Editing a minibinder against a DZF domain-containing protein

The starting design was a 64-residue minibinder that laid two helices and an N-terminal loop against a DZF domain-containing protein from Hydatigena taeniaeformis. Every structure and binding outcome here came from computation rather than experiment.

Target sequence: MVIVSPPDQSVAHAAIVHARWAEERAAHANVKALIRLLKDLRRRYVGFNHLTPWQVDLLAFHAVMHTPTDAPLPLSVAFRRVIQLLAAGLFLPGSAGIIDPCEPQSRRVHVSLSLIQQDELCCAAQTMCTILNLGKFSAIFSNLHPSKPITLAELVETANALPGEKIALPEPIHLEPHFTAPDTTAEPEMVP

Starting binder: MSDDDDFDNLSPEQKEYLDLFLKNLVGLLDKMEEDGASPEEINKSADKAVKKADKEMAKLAKKN

Folding the sequences together gives this model.
Amino acid sequence: MVIVSPPDQSVAHAAIVHARWAEERAAHANVKALIRLLKDLRRRYVGFNHLTPWQVDLLAFHAVMHTPTDAPLPLSVAFRRVIQLLAAGLFLPGSAGIIDPCEPQSRRVHVSLSLIQQDELCCAAQTMCTILNLGKFSAIFSNLHPSKPITLAELVETANALPGEKIALPEPIHLEPHFTAPDTTAEPEMVP
Amino acid sequence: MSDDDDFDNLSPEQKEYLDLFLKNLVGLLDKMEEDGASPEEINKSADKAVKKADKEMAKLAKKN
């Protein structure tokens, strides 16, 4: 009879399962390196700081290994691919996303992010995608130990200090209208 | 496929250099963390790598 099931034990179980999956499936050097790079982005940037370690593992695995031939992508290609996928809305509400391989139901791994978090992540990725397209990738890797997460405005300012074309901040999405949770109170009842 | 290159204005040589830079940065970060380097030491070492990369990327852009 199980009387007590504290949250710490549930978290420890998930972490063990995730670690075993990563050990078995994410062993490729480029996946490990991409995880390291994404953990750095997660630590430093507003938007990316919403990602969980598990979401980082799955993103990296997907970006490197999910290819038509199962051949792993080069690290630079996979890094750009993660940014491109997130910028295109991979972790937005309408996206199929990445299915969590450790869940018994085919649950999309990004459902744990709030709508605001999903939007901030998408905007951050869009800004980084622009920076990558201009060859200013080094701006992404400056200030490796900030005291607070780096904002998009700070990232743009860093990129604009480099020679070349200037980047404007993306226009803010107007009061998050696209990412409000679906209205479940107006659910149409279709009973087949 | 060539469709992946539409988001990048980078030449093939710049893409190859970016791959090398990222691998070296991962190695640098892993080594310095293993050695217990301070945040200031890590920032200084990474800044040198970033400055070198900026020079190389600019040089490669001019050959386009």

On the binder's first helix, Leu22 sat among target Leu37, Leu75, Ser76, Phe79 and Phe141, while binder Asp30 and Glu33 formed salt bridges with target Arg36. The second helix followed the target from Phe137 to His145, and the loop reached target Arg80, Gln84 and Asn133. Each variant was made from, and compared with, the best design so far, called the reference.

The first variant, D30K+E33D+V50E, changed both acids paired with target Arg36 and a valine resting on target Ser138 and Phe141. Computed binding fell sharply, and the binder could not be placed reliably. Lysine probably repelled the arginine, though burying glutamate beside an aromatic ring may also have been costly.

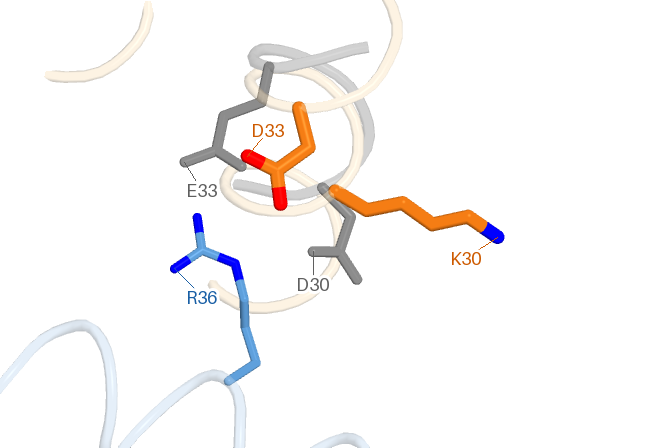
E33D and D30K overlaid on the reference pose near target Arg36, with old side chains gray, new ones orange and target residues blue. The close-ups each come from a single predicted structure, whose polar contacts are dashed; some don't hold up in repeat predictions, and the text doesn't count them.

L10E+L22V+L29Q+I42T altered the enclosed binder Leu22 and peripheral Leu10, along with Leu29 and Ile42, which touched target Arg36 and His145 respectively. The predicted loss was large, with no dependable binding arrangement. Shortening the central leucine while making other hydrophobic residues polar likely removed too much nonpolar surface.

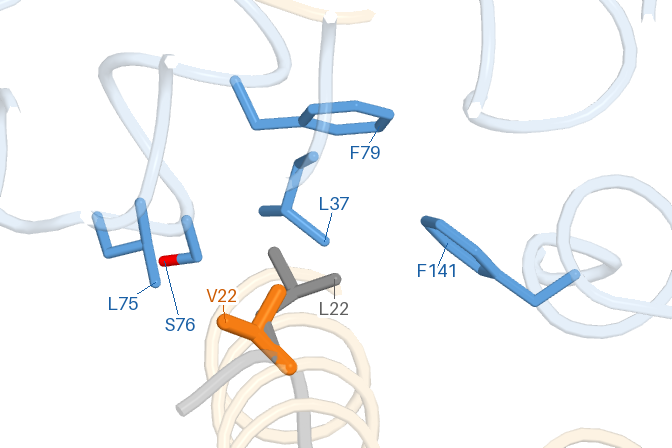
L22V overlaid on the reference pose among target Leu37, Leu75, Phe79 and Phe141.

In K23R+D30N+M57R, the original residues met target Leu75, Arg36 and Phe137, respectively. This variant underperformed in silico. Binder Arg23 gained a hydrogen bond to target Asn30, but the edited salt bridge became a hydrogen bond, and binder Arg57 left target Phe137 for the Gly135 backbone. The new bonds apparently did not repay the lost charge pairing and packing.

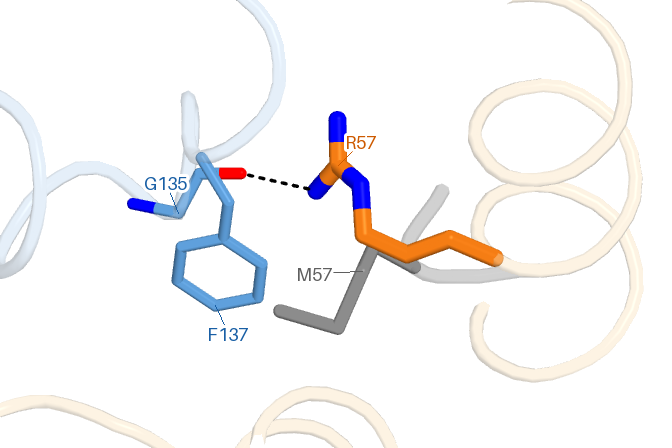
M57R beside target Gly135 and Phe137.

F21L+L29N+E33Q replaced a ring lying against target Phe137 and Phe141, plus two partners of target Arg36. It was predicted to bind far more weakly, and its placement was uncertain. Reduced aromatic packing and a poorer match to the arginine were both plausible causes.

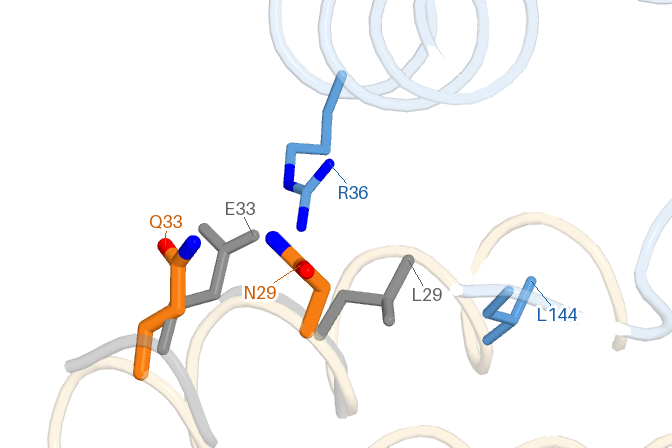
L29N and E33Q overlaid on the reference pose near target Arg36 and Leu144.

Next came D5F+P39D+A46M. Binder Asp5 had no lasting partner, while Pro39 and Ala46 touched target His145 and Leu144. Computed binding went up, and this variant replaced the starting design as the reference. Binder Phe5 made a backbone hydrogen bond to target Gln84, Asp39 paired with target Arg43, and Met46 reached target Phe141. Both the new charge pair and methionine's longer nonpolar reach may have helped.

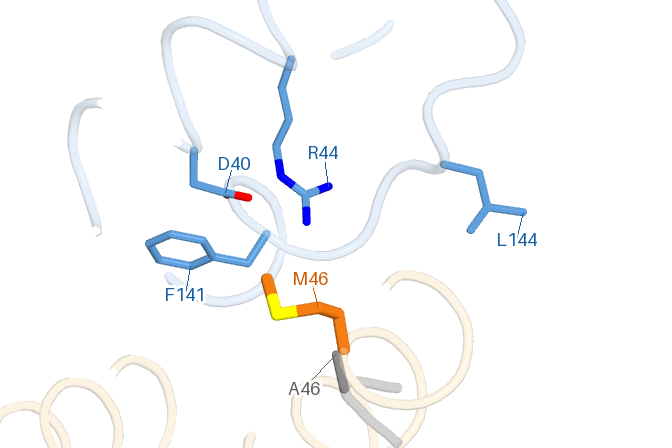
A46M among target Asp40, Arg44, Phe141 and Leu144.

D3S+K15E changed a loop residue without a steady contact and a lysine that grazed target Ser76. A predicted gain followed, and both edits were kept. The pose shifted, with binder Glu15 hydrogen-bonding to target Ser76 and forming a salt bridge with target Arg80. Binder Ser3 remained unengaged, so the charge reversal was the likelier contributor.

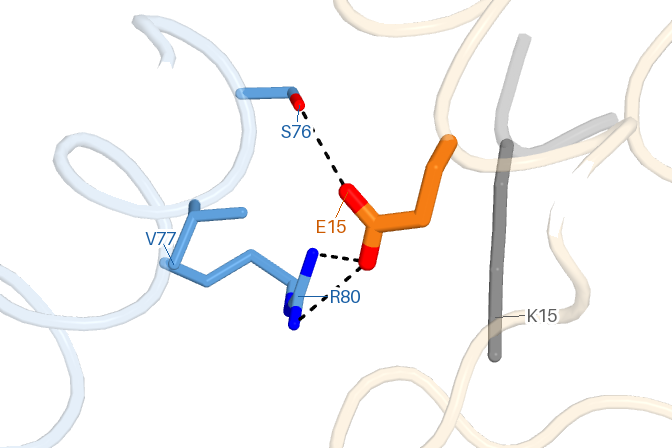
K15E beside target Ser76, Val77 and Arg80.

Before M1A+F7H+L25F, binder Met1 hardly met the target, Phe7 lay against target Arg80, Leu132 and Asn133, and binder Leu25 touched target Phe141. Computed binding went down. Binder Phe25 additionally reached target Leu37, Asp40 and Leu144, but binder His7 held no steady contact. The more polar histidine may have loosened the loop enough to outweigh the added packing.

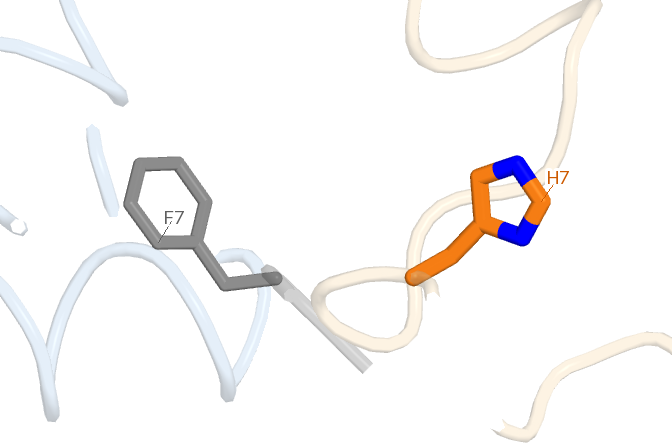
F7H, with the reference binder overlaid on the variant's pose.

F7L+L22F+V50A revisited that loop position, the central leucine and the valine facing target Ser138 and Phe141. It outperformed the reference in silico and took its place. Binder Leu7 preserved the loop's packing and made a backbone hydrogen bond to target Arg80. Binder Phe22 added target Phe141 to its neighbors, and binder Ala50 kept the valine's contacts. The ring may have filled the hydrophobic pocket more fully, though its effect was not isolated.

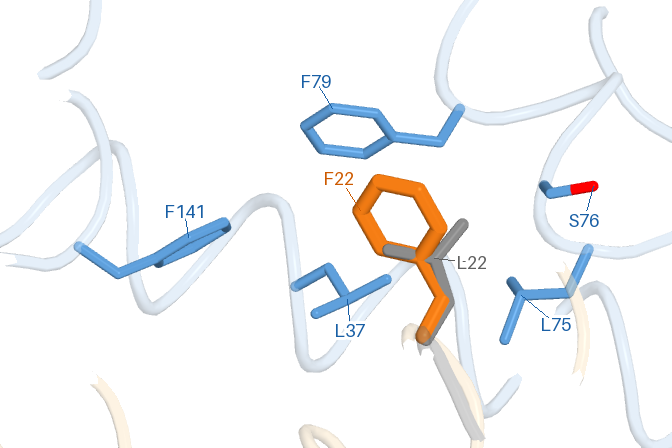
L22F among target Leu37, Leu75, Ser76, Phe79 and Phe141.

L18Q+L29V+D47N+A53V changed one leucine touching target Ser76, Arg80 and Phe137 and another touching target Arg36, Leu37 and Asp40. The aspartate and alanine lay by target Ser142 and Phe137. Predicted binding dropped steeply. Binder Gln18 hydrogen-bonded to target Arg80 but lost Phe137, and binder Val29 scarcely reached target Arg36. Losing leucine packing probably outweighed the contacts gained by binder Asn47 and Val53.

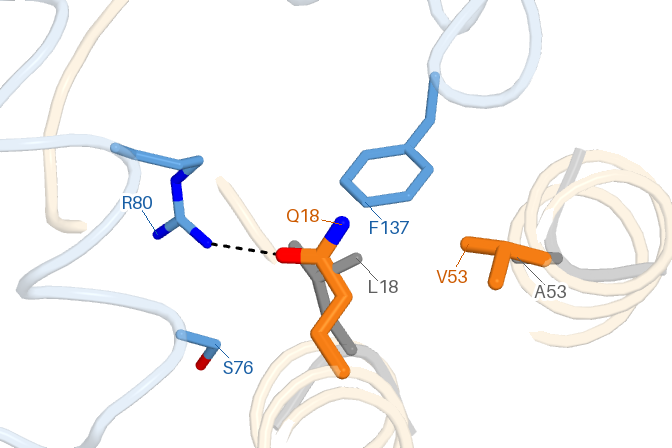
L18Q and A53V near target Ser76, Arg80 and Phe137.

L18Y+K23R+A53R again replaced binder Leu18, together with a lysine skimming target Asn30 and Leu75 and the alanine near target Phe137. The result was a large predicted loss. Binder Arg53 reached target Phe137, but binder Tyr18 and Phe5 lost contact with it. Tyrosine may have been too bulky for the leucine's space.

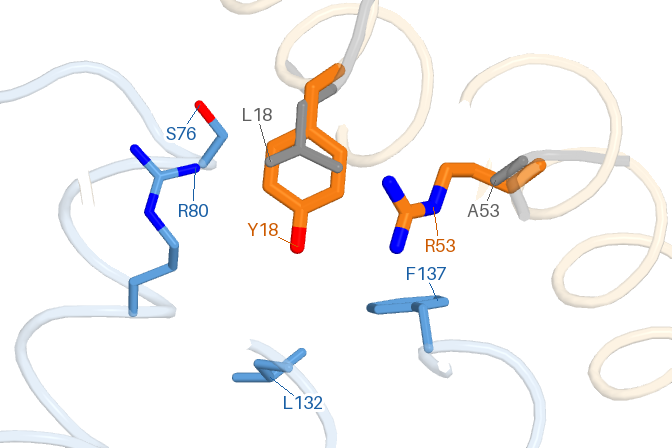
L18Y and A53R near target Ser76, Arg80, Leu132 and Phe137.

D8E+D54H edited one aspartate that hydrogen-bonded to target Gln84 and another that bonded to the target's Ser138 side chain and Phe137 and Ser138 backbone. The variant was predicted to bind more weakly. Binder Glu8 only brushed target Gln84, and binder His54 bonded to the target's Gly135 backbone instead. Short carboxylates seemed to suit the geometry at both sites.

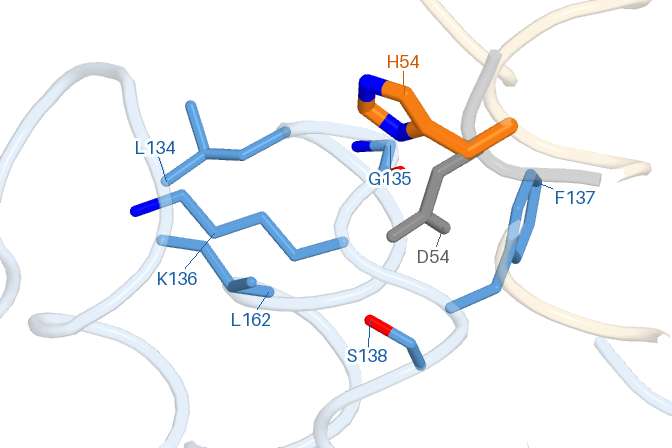
D54H beside target Gly135, Lys136, Phe137 and Ser138.

L7F+D19S+F22L+M46A reversed earlier edits facing target Arg80 and Phe141, and replaced an aspartate bonded to the backbone of target Leu75 and Ser76. Computed binding was about the same, so the reference stayed. Binder Ser19 still bonded to target Ser76, binder Leu22 retained most pocket contacts, and binder Phe7 and Ala46 reached target Phe137 and Leu144. These positions appeared tolerant, although gains and losses could have canceled.

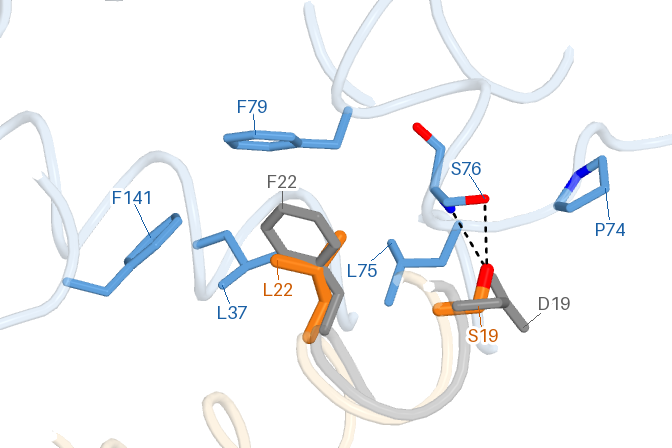
F22L and D19S near target Leu37, Leu75, Ser76, Phe79 and Phe141.

With D8E+L18E+D30S, the edits fell on partners of target Gln84, Phe137 and Arg36, respectively. The variant underperformed in silico. Binder Glu18 kept its packing and gained a salt bridge to target Arg80, but binder Ser30 offered target Arg36 only a hydrogen bond. Binder Glu8 moved to target Asn133, and binder Phe5 lost packing. The missing charge at position 30 or the disturbed loop could explain the result.

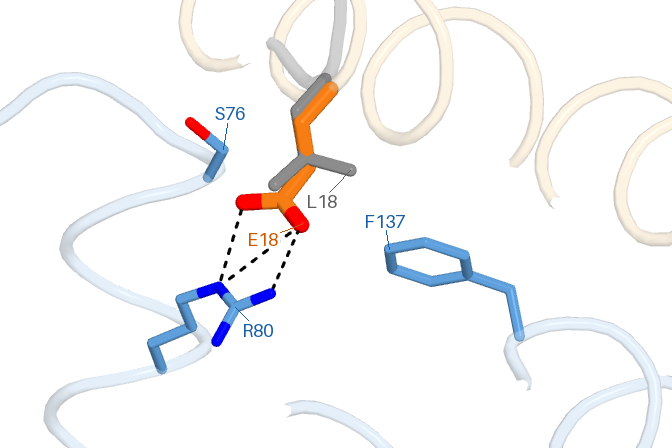
L18E beside target Ser76, Arg80 and Phe137.

F22K+L25S+L29V+A50Q changed the first-helix residues covering target Leu37 and its surroundings, plus the alanine against target Ser138 and Phe141. Computed binding fell a long way, and no trustworthy pose emerged. Putting lysine in a hydrophobic pocket while trimming its nonpolar neighbors probably dismantled the interface core.

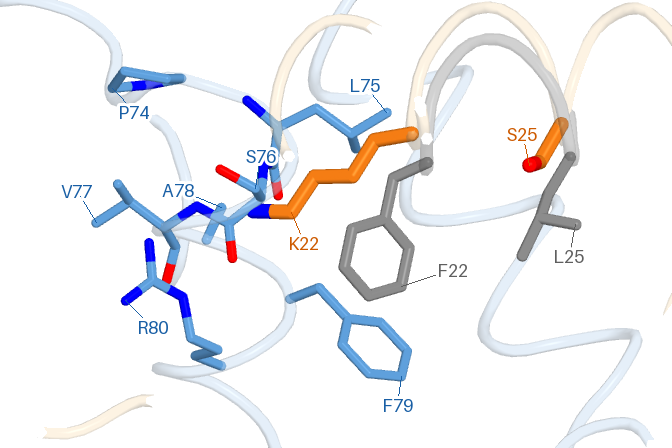
F22K and L25S overlaid on the reference pose near target Leu75, Ser76 and Phe79.

D47A+K62A removed an acid touching target Ser142 and a lysine with no regular target partner. Predicted binding was essentially unchanged, and the reference was retained. Binder Ala47 still touched target Ser142, suggesting that this contact needed no carboxylate.

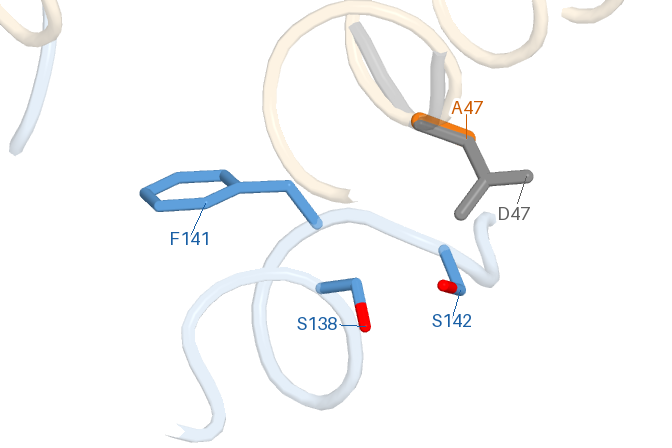
D47A near target Ser138, Phe141 and Ser142.

D19G+K51R+D54A replaced the aspartates bonded to the target backbone around Ser76 and Ser138, and a lysine resting on target Ser138. Computed binding declined. Binder Gly19 and Arg51 made only glancing contacts, while binder Ala54 touched target Phe137 without hydrogen bonding. Loss of the polar anchors was the likely cause.

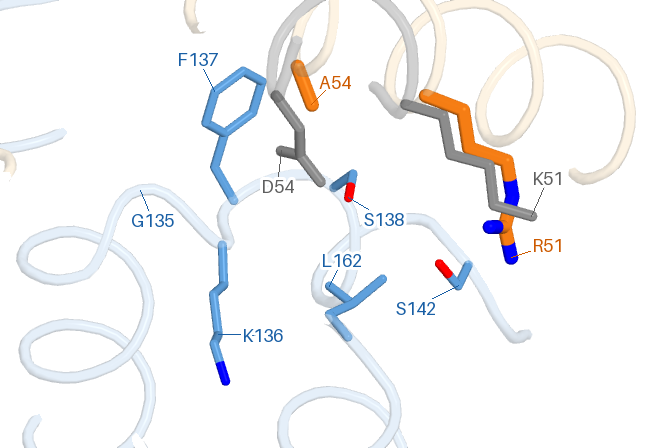
D54A and K51R near target Lys136, Phe137, Ser138 and Ser142.

In L7Y+D35A+A37Y+D47A, the leucine had lain against target Arg80, Leu132 and Asn133, and binder Asp47 against target Ser142. The other two had no stable target contact. This variant was predicted to bind more tightly and became the reference. Binder Tyr7 packed against target Arg80, Leu132 and Phe137, and binder Ala47 formed a backbone-to-backbone hydrogen bond with target Phe141. The tyrosine ring plausibly helped, since D47A had appeared neutral earlier. Binder positions 35 and 37 stayed unengaged, so contacts could not explain any contribution from them.

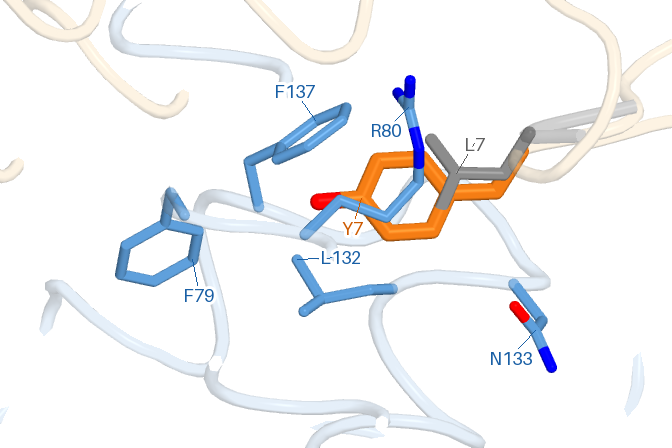
L7Y among target Phe79, Arg80, Leu132, Asn133 and Phe137.

D8V+A50I exchanged the aspartate bonded to target Gln84 and the alanine against target Ser138 for branched hydrophobic residues. It underperformed heavily in silico. Binder Ile50 added contacts with target Phe141 and Ser142, but binder Val8 traded its hydrogen bond for packing against target Asn133, and binder Phe5 lost much of its packing. A displaced loop or crowding by isoleucine may have been responsible.

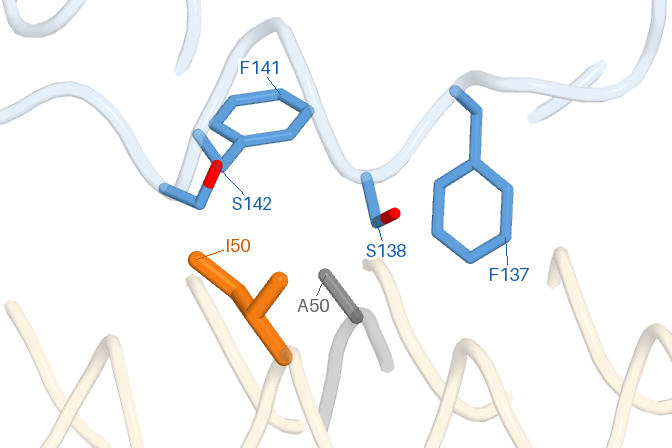
A50I beside target Phe137, Ser138, Phe141 and Ser142.

The best design overall carried D3S+D5F+F7Y+K15E+L22F+D35A+A37Y+P39D+A46M+D47A+V50A relative to the start. It was predicted to bind far more tightly than the starting design, with a confidently modelled interface.

Final binder: MSSDFDYDNLSPEQEEYLDLFFKNLVGLLDKMEEAGYSDEEINKSMAKAAKKADKEMAKLAKKN

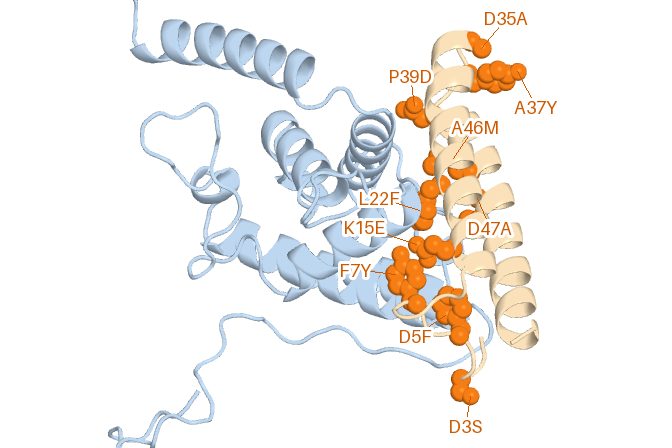
The final complex, with the target pale blue, the binder pale orange and side chains that differ from the start as orange spheres.

For this target, the predictions favored a hydrophobic first-helix face over target Leu37, Leu75, Phe79, Phe137 and Phe141. On the binder, that meant phenylalanine or leucine at 22, supported by Leu18, Phe21, Leu25 and Leu29. They also favored binder Phe5 and a tyrosine, phenylalanine or leucine at 7 against the target stretch from Leu132 to Phe137, with a small residue at binder position 50.

Around that core, the predictions favored acids facing arginines: binder Asp30 and Glu33 at target Arg36, binder Glu15 at target Arg80, and binder Asp39 at target Arg43. Short hydrogen-bonding side chains suited binder positions 8, 19 and 54. Because edits came in groups, these preferences remained inferences. The changes to avoid, on the computed evidence, were shrinking the core leucines or making them polar, removing the acids beside target Arg36, adding bulk at binder positions 18 and 50, and replacing binder Asp8 or Asp54.